The target is ThiS, a small sulfur-carrier protein of thiamine biosynthesis. The binder, an antibody Fv, is modelled against its glycine-rich C-terminal tail and the neighbouring strands and loops.

Target sequence: MNLIINGENKSFEKEGLSVKELLVLESVKMPEMVSIQLNDEFLREPEYATTSLKEGDTINFLYFMGGGA

Starting design: VH: EVQLVESGGGLVQPGGSLRLSCAASGFTFSNYHMNWVRQAPGKGLEWVSYINQYGDRIYYADSVKGRFTISRDNAKNSLYLQMNSLRAEDTAVYYCARFPVVEFDPSKPISGAYWGQGTLVTVSS VL: DIVMTQSPLSLPVTPGEPASISCRSSQSLPELEGHPLLDWYLQKPGQSPQLLIYLVSNRASGVPDRFSGSGSGTDFTLKISRVEAEDVGVYYCMQISGGLTFGQGTRLEIK

Co-folded model of the target and the binder:
Amino acid sequence: MNLIINGENKSFEKEGLSVKELLVLESVKMPEMVSIQLNDEFLREPEYATTSLKEGDTINFLYFMGGGA
Amino acid sequence: EVQLVESGGGLVQPGGSLRLSCAASGFTFSNYHMNWVRQAPGKGLEWVSYINQYGDRIYYADSVKGRFTISRDNAKNSLYLQMNSLRAEDTAVYYCARFPVVEFDPSKPISGAYWGQGTLVTVSS
Amino acid sequence: DIVMTQSPLSLPVTPGEPASISCRSSQSLPELEGHPLLDWYLQKPGQSPQLLIYLVSNRASGVPDRFSGSGSGTDFTLKISRVEAEDVGVYYCMQISGGLTFGQGTRLEIK
């Protein structure tokens, strides 16, 4: 499947990826600092595992400075 | 324009309590993580606490853990700090702050940092 | 916690001369897409802190190009190529990767 991640096209062989699986595949560091926009809407962390990505979805990672511990 | 306005500071005896408020305007408050930072008179900056946009991820500096509680009311665009069991070393100006958001999508503007004017808390007998 | 150590703590400077401020972390800072998670703030006399540099080397909006930042790993530097009177204040580095910590501050003064 093809996704737009932070404004760049990326291709994945697996279909039916969840947002949580994408975080693992993209090796997102410090996930507690990140918020995700899926098609310009913020997605809540409890929804990451149950939200499936589809062809052409746009995902932006936003890193809030000052959010780790 | 973004504004953060703290209130609720004052003089309190050791062991006492205060509740600080921060009124936010000029941005979608419910989309942003928020912080409290303090500065003792004549001293440097010390981070105090953090809360995410949902209120479900919260962190405290070791110096305040167990005594201070951060909270937010997104419907009222407000951030709070409940300070209990206050000590002389808690004397400081307390700032409400929105730290920068880093986004690597070139179609989106970077978010800046914003701090309120601060509210003075004095803990003294 | 990551400890941030600044030097010098007091920096008297003649107007028009360069200034350099060091910030050292107790352990390597993690990187976000190749950028260490380190910012610089300036607190002018009587004011709240303001963002100067984010992610080591990026100037915040409205910050003059005489300010530059550099560094990696544990060692970071803020440089002012030509100090002006309006640059007076206390400069803080801040790490943002684990629990937030500031350096102790560097007070820049005109001598």

All structures here, and every gain, loss or neutral effect, are computed estimates rather than measurements. Binder residues carry H: or L: for the heavy or light chain and are numbered sequentially along each chain; target residues have no prefix.

At the start, CDR-H3 runs along Leu62 to Met65, forming backbone hydrogen bonds with Tyr63 and Met65. CDR-H1 meets Phe42 and Phe64, CDR-H2 reaches Ser35, Arg44 and the end of the tail, and the light chain helps surround Met65. This design is the first lead.

## Step 1: Light 97

L:Ser97Thr leaves predicted affinity about the same and is not kept. The CDR-L3 serine grazes Gly68, whereas threonine grazes Met30, so the added methyl group seems to find little to pack against.

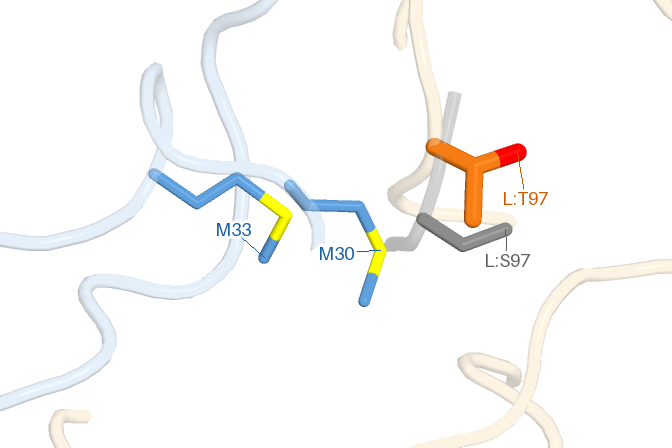
L:Ser97Thr, with the old side chain in gray, the new one in orange, and target residues Met30 and Met33 in blue. Each close-up shows one of several predicted models, with close polar atoms joined by dashes; the text counts only contacts that most of the models share.

## Step 2: Light 33

L:Glu33Asp ranks level with the current lead, which stays. Neither acid makes a lasting contact from this CDR-L1 position, which probably explains why length matters little.

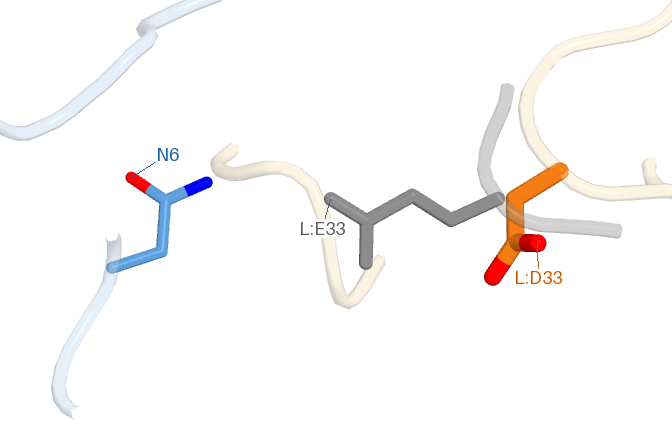
L:Glu33Asp, shown with target Asn6.

## Step 3: Light 96

With L:Ile96Leu, the ranking holds steady and the change is dropped. Leucine keeps the contact with Met65 and adds Gly66, while H:Tyr59 loses Gly68. The gain and loss may offset each other.

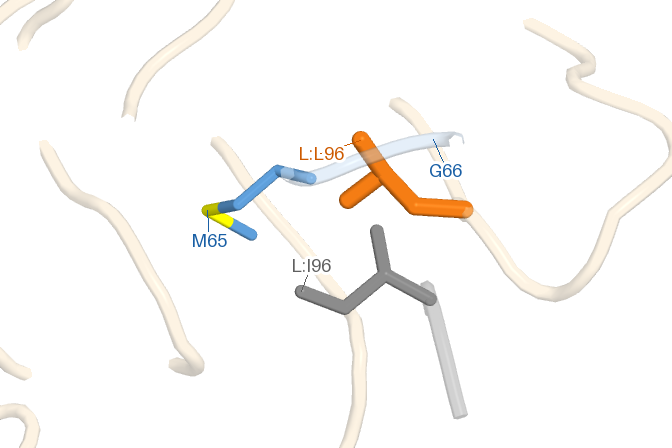
L:Ile96Leu beside target Met65 and Gly66.

## Step 4: Light 99

L:Gly99Ala scores alongside the current lead and is not adopted. Both residues only brush Gly68, suggesting that this edge of CDR-L3 has room for a methyl group but little use for it.

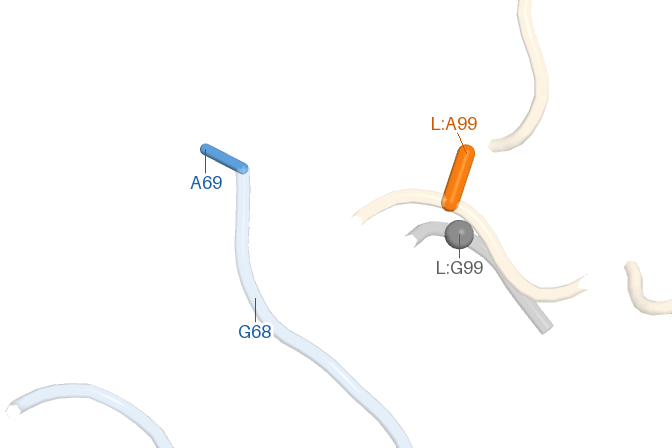
L:Gly99Ala with target Gly68 and Ala69.

## Step 5: Heavy 53

Predicted affinity is essentially unchanged by H:Gln53Glu, so glutamine stays. Both side chains hydrogen-bond to Ser35. Either an amide or a carboxylate can accept a bond from a hydroxyl, and the charge brings no evident advantage.

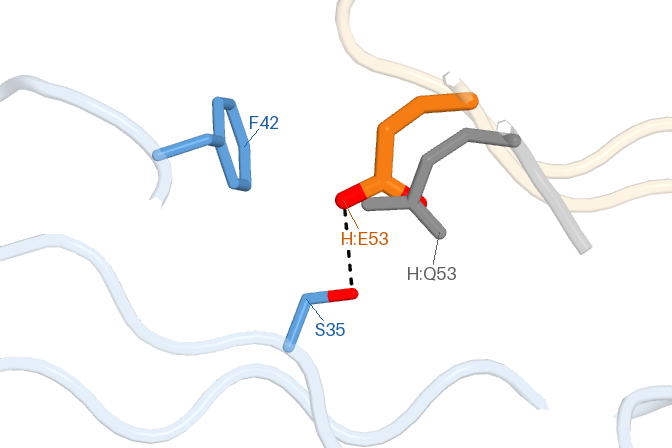
H:Gln53Glu with target Ser35 and Phe42.

## Step 6: Heavy 99 and 100, light 32

H:Phe99Leu/H:Pro100Trp/L:Leu32Val ranks lower and is discarded. In the current lead, both heavy-chain residues lie against Met65, the proline also bonds to its backbone, and L:Leu32 touches Tyr63. The variant cannot be placed reliably on the target. Replacing a rigid proline with bulky tryptophan could distort CDR-H3, but no single change is isolated.

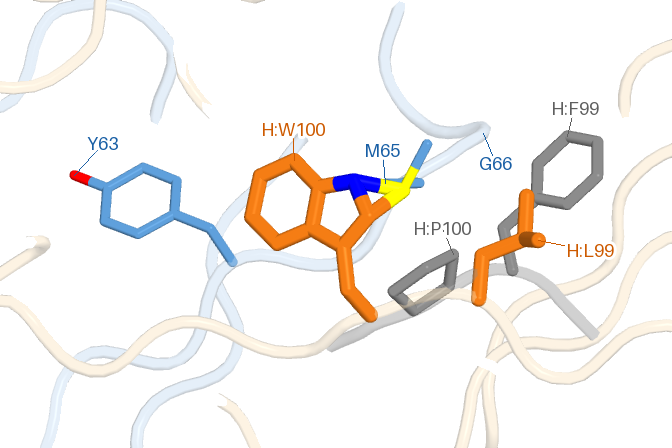
H:Phe99Leu/H:Pro100Trp with target Tyr63, Met65 and Gly66.

## Step 7: Heavy 57, light 32

H:Arg57Tyr/L:Leu32Phe is predicted to bind about as tightly as the current lead and is not retained. Tyrosine preserves the arginine's packing against Glu32 but gives up its salt bridge with Glu45, while phenylalanine meets Tyr63 as leucine does. The salt bridge appears dispensable, unless the new rings compensate for it.

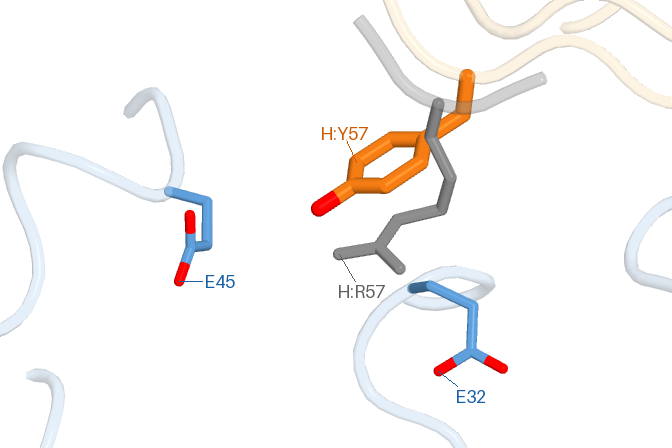
H:Arg57Tyr with target Glu32 and Glu45.

## Step 8: Heavy 59 and 101

For H:Tyr59Ile/H:Val101Phe, predicted affinity decreases, and the current lead stands. The original tyrosine covers Gly68 and Ala69, and the valine sits against Leu62 and Phe64. No dependable model of the new complex emerges. Losing a flat ring over the tail and crowding the valine's site are both possible causes.

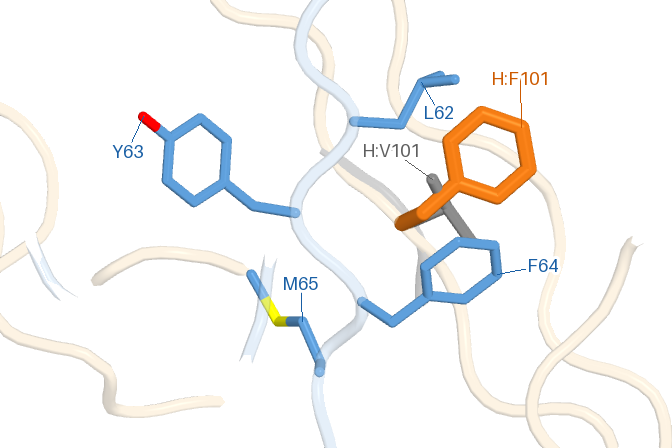
H:Val101Phe with target Leu62 to Met65.

## Step 9: Heavy 31, 35 and 105

H:Asn31Gly/H:Asn35Leu/H:Asp105Asn scores below the current lead and is set aside. Beforehand, H:Asn31 rests on Phe42, H:Asn35 lightly touches Met65 and Gly66, and H:Asp105 has no stable partner on the target. The variant's binding geometry is uncertain, so contacts cannot identify the cause.

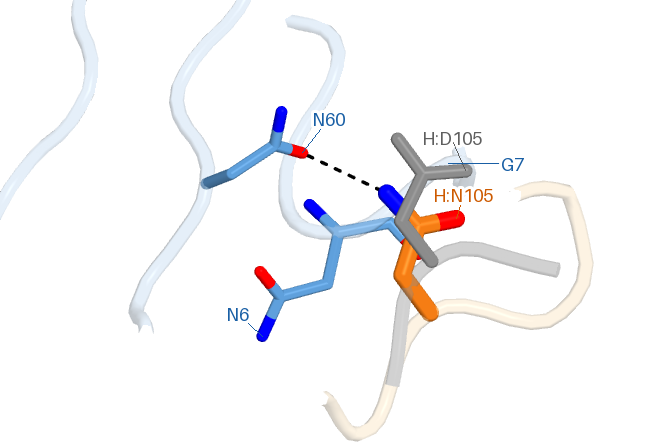
H:Asp105Asn with target Asn6, Gly7 and Asn60.

## Step 10: Light 30 and 32

L:Pro30Leu/L:Leu32Gln makes no clear difference to the ranking and is not carried forward. Where proline grazes Met30, leucine packs against Lys29 and Met30. Glutamine stays against Tyr63 and hydrogen-bonds to it and to the Lys29 backbone. Elsewhere, H:Phe99 gains Gly66, and the Met33 contact passes from L:Leu37 to L:Ile96. The new bonds may only repay the cost of removing water from polar groups.

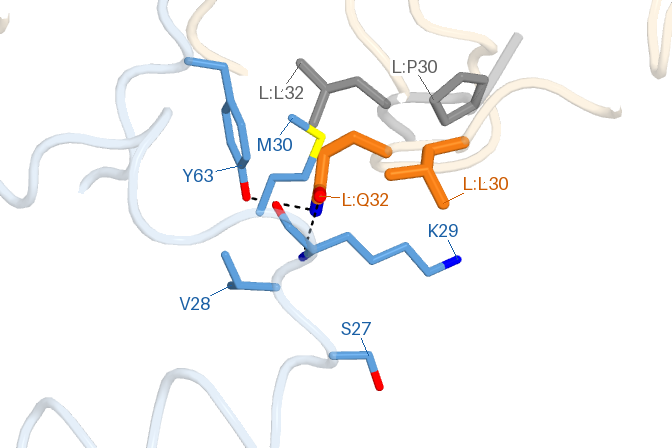
L:Pro30Leu/L:Leu32Gln with target Ser27 to Met30 and Tyr63.

## Step 11: Heavy 99, 101 and 105

H:Phe99Leu/H:Val101Trp/H:Asp105Tyr is predicted to bind more weakly and is rejected. It replaces residues that contact Leu62, Phe64 and Met65, plus the unengaged aspartate, and yields no trustworthy placement. Together with steps 6 and 8, this suggests that H:99 to H:101 tolerate reshaping poorly, although none is changed alone.

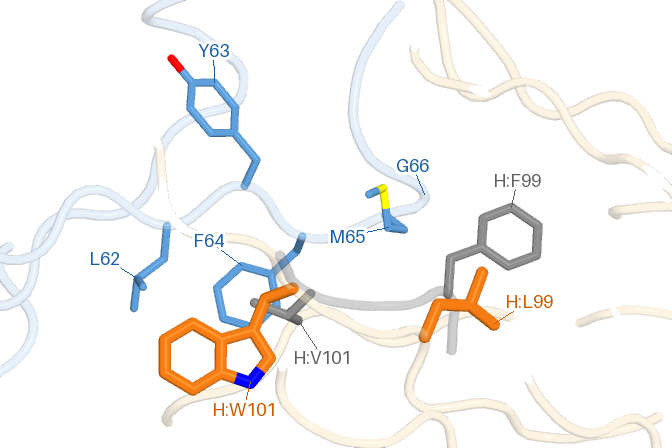
H:Phe99Leu/H:Val101Trp with target Leu62 to Gly66.

## Step 12: Heavy 105

With H:Asp105Asn alone, predicted affinity increases, and the variant becomes the current lead. Aspartate makes no steady contact, but asparagine packs against Asn6 and hydrogen-bonds to its backbone. The H:Glu103 backbone also bonds to Asn6, while H:Tyr59 loses Gly68. A neutral amide can donate hydrogen bonds and is easier to bury than a carboxylate, which plausibly lets CDR-H3 engage this loop. The loss in step 9 therefore probably involves the changes at H:31 or H:35.

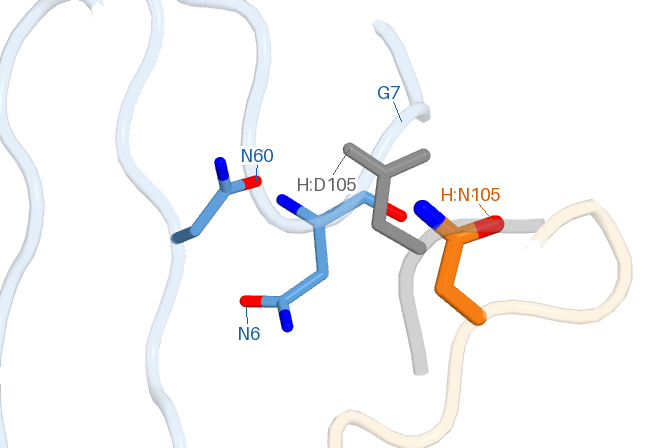
H:Asp105Asn beside target Asn6, Gly7 and Asn60.

## Step 13: Heavy 54 and 103, light 100

H:Tyr54Phe/H:Glu103Ser/L:Leu100Asn ranks higher and takes over as the current lead. Tyrosine contacts only Arg44, whereas phenylalanine also reaches Phe42 and Leu43, a nonpolar patch that may suit a ring without a hydroxyl. L:Asn100 keeps the leucine's contact with Gly66 and adds a hydrogen bond to its backbone, which glycine leaves accessible.

H:Ser103 only skims Phe61 and Leu62, giving up the glutamate's Leu62 packing and backbone bond to Asn6. H:Asn105 switches its hydrogen bond from Asn6 to Asn60, H:Lys108 settles against Asn60, and H:Val101 loses Leu62. The gain cannot be assigned to any one change.

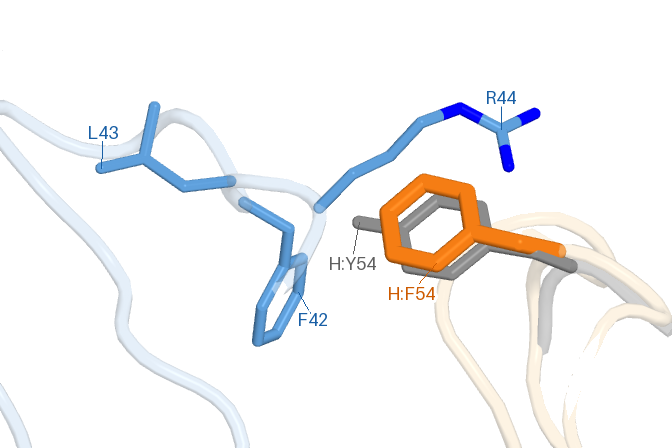
H:Tyr54Phe with target Phe42, Leu43 and Arg44.

## Step 14: Heavy 33, light 56

H:His33Glu/L:Val56Ala scores above the current lead and replaces it. Glutamate, like histidine, hydrogen-bonds to Ser35 and lies against Phe64, and neither residue at L:56 steadily touches the target. H:Val101 regains Leu62, while H:Gln53 loses its Ser35 bond and H:Arg57 loses its Glu32 packing and Glu45 salt bridge. A carboxylate may be a better partner for Ser35, but the contacts do not clearly explain the gain, and the two changes are not separated.

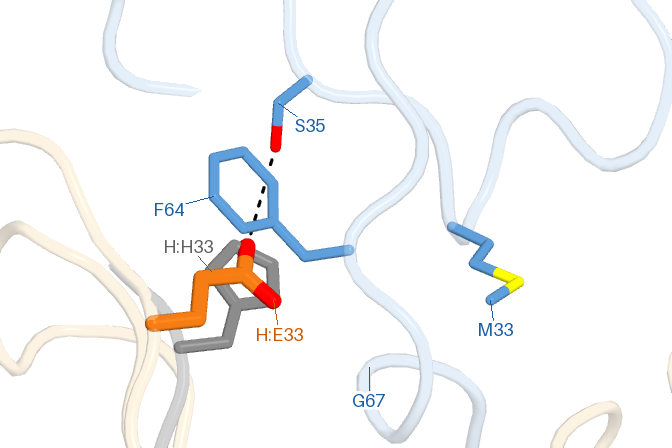
H:His33Glu with target Met33, Ser35, Phe64 and Gly67.

## Step 15: Heavy 57

After H:Arg57Ser, predicted affinity decreases, so arginine stays. At this stage it makes only glancing contact with Glu32, Met33 and Gly67, and serine makes none that persists. Its reach or its charge near acidic target residues may still help. The tolerance of tyrosine in step 7, in an earlier design, points more to size.

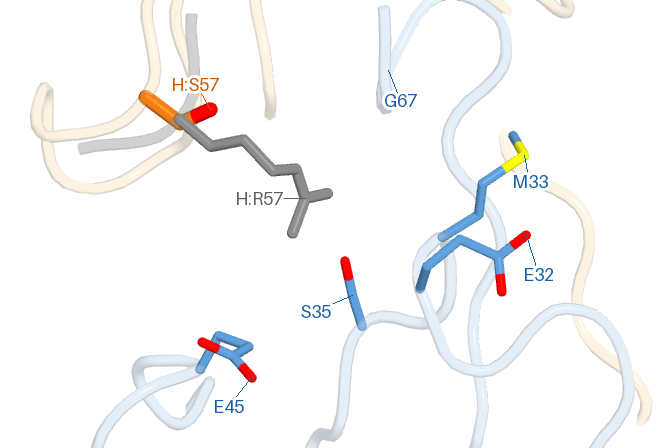
H:Arg57Ser with target Glu32, Met33, Ser35, Glu45 and Gly67.

## Step 16: Heavy 50 and 54, light 31

H:Tyr50Gln/H:Phe54Ile/L:Glu31Asp ranks far lower and is discarded. Glutamine exchanges the tyrosine's packing over Gly66 and Gly67 for hydrogen bonds to their backbone. Isoleucine keeps Arg44 but loses Phe42 and Leu43, and the salt bridge from H:Asp56 to Arg44 disappears. Either acid at L:31 merely brushes Met30.

New contacts from H:Gln53 to Phe42, and from H:Arg57 to the Glu32 and Val34 backbone, do not make up the difference. Removing two aromatic surfaces is the likeliest cause, though their shares are unknown.

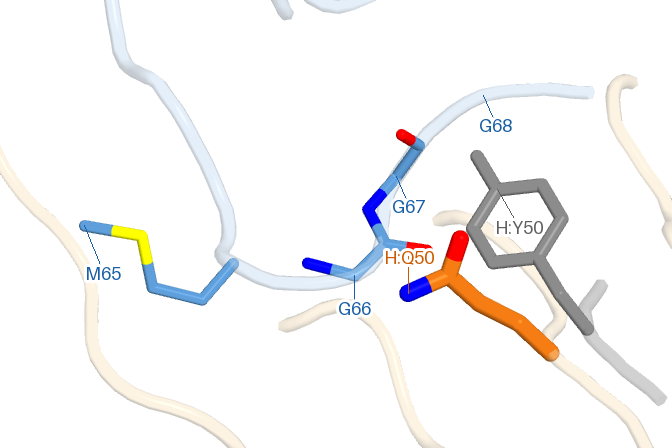
H:Tyr50Gln with target Met65 to Gly68.

## Step 17: Heavy 102 and 106

H:Val102Lys/H:Pro106Lys ranks about even with the current lead and is not adopted. H:102 keeps its backbone bond with Tyr63, which needs no particular side-chain group, and H:106 still grazes Asn6. H:Phe104 moves from Tyr63 to packing and backbone bonding with Phe61, and L:Leu37 gains Tyr63. Meanwhile H:Tyr32 loses Phe64 and H:Lys108 loses Asn60, so the rearrangements may cancel.

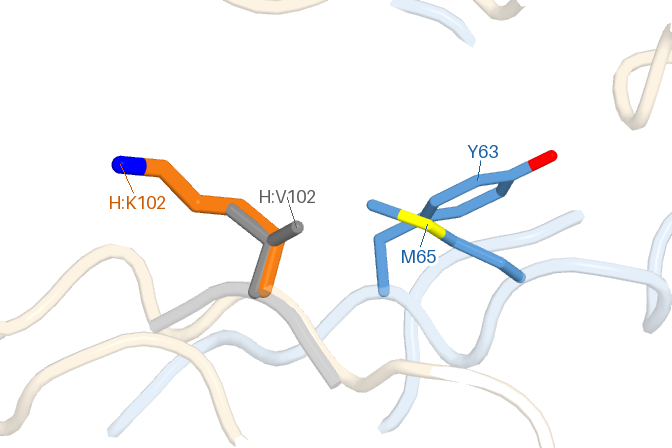
H:Val102Lys with target Tyr63 and Met65.

## Final design

The best design is the one from step 14, carrying H:His33Glu/H:Tyr54Phe/H:Glu103Ser/H:Asp105Asn/L:Val56Ala/L:Leu100Asn. It ranks far higher than the start, and its interface is predicted with moderate confidence.

Final sequence: VH: EVQLVESGGGLVQPGGSLRLSCAASGFTFSNYEMNWVRQAPGKGLEWVSYINQFGDRIYYADSVKGRFTISRDNAKNSLYLQMNSLRAEDTAVYYCARFPVVSFNPSKPISGAYWGQGTLVTVSS VL: DIVMTQSPLSLPVTPGEPASISCRSSQSLPELEGHPLLDWYLQKPGQSPQLLIYLASNRASGVPDRFSGSGSGTDFTLKISRVEAEDVGVYYCMQISGGNTFGQGTRLEIK

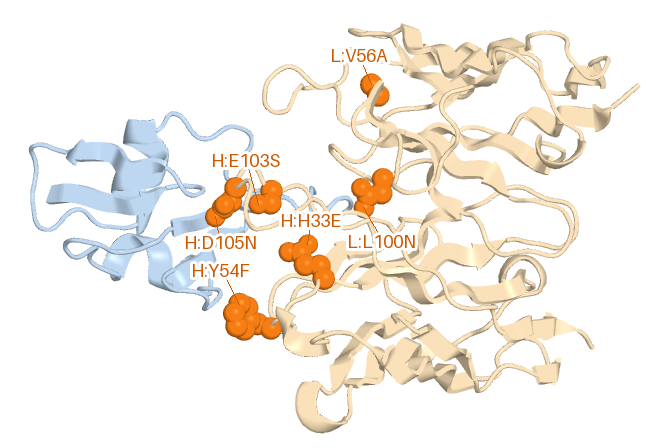
The final complex, with the target in pale blue, the binder in pale orange, and side chains that differ from the start as orange spheres.

## What the target favors

The predictions favor a hydrophobic grip on Leu62 to Met65, held by backbone bonds from H:Pro100 and H:Val102. H:Phe99, H:Pro100, L:Leu55 and L:Ile96 surround Met65, and the compact H:Val101 meets Leu62 and Phe64. Aromatic rings appear preferred at H:50 and H:59 over the tail, and at H:54 against Phe42 to Arg44.

Around this core, the best-supported polar choice is asparagine at H:105, near Asn6 and Asn60. Glutamate at H:33 for Ser35 and asparagine at L:100 for the Gly66 backbone belong to favorable combinations. H:Asp56 and H:Lys108 supply modelled salt bridges to Arg44 and Asp40, respectively.

The predictions argue against shrinking H:57 to serine and, on the evidence of combined changes, against bulky residues at H:100 or H:101 and the removal of CDR-H2 rings, even in exchange for hydrogen bonds. Conservative changes along the light-chain rim are tolerated but bring no expected gain in affinity.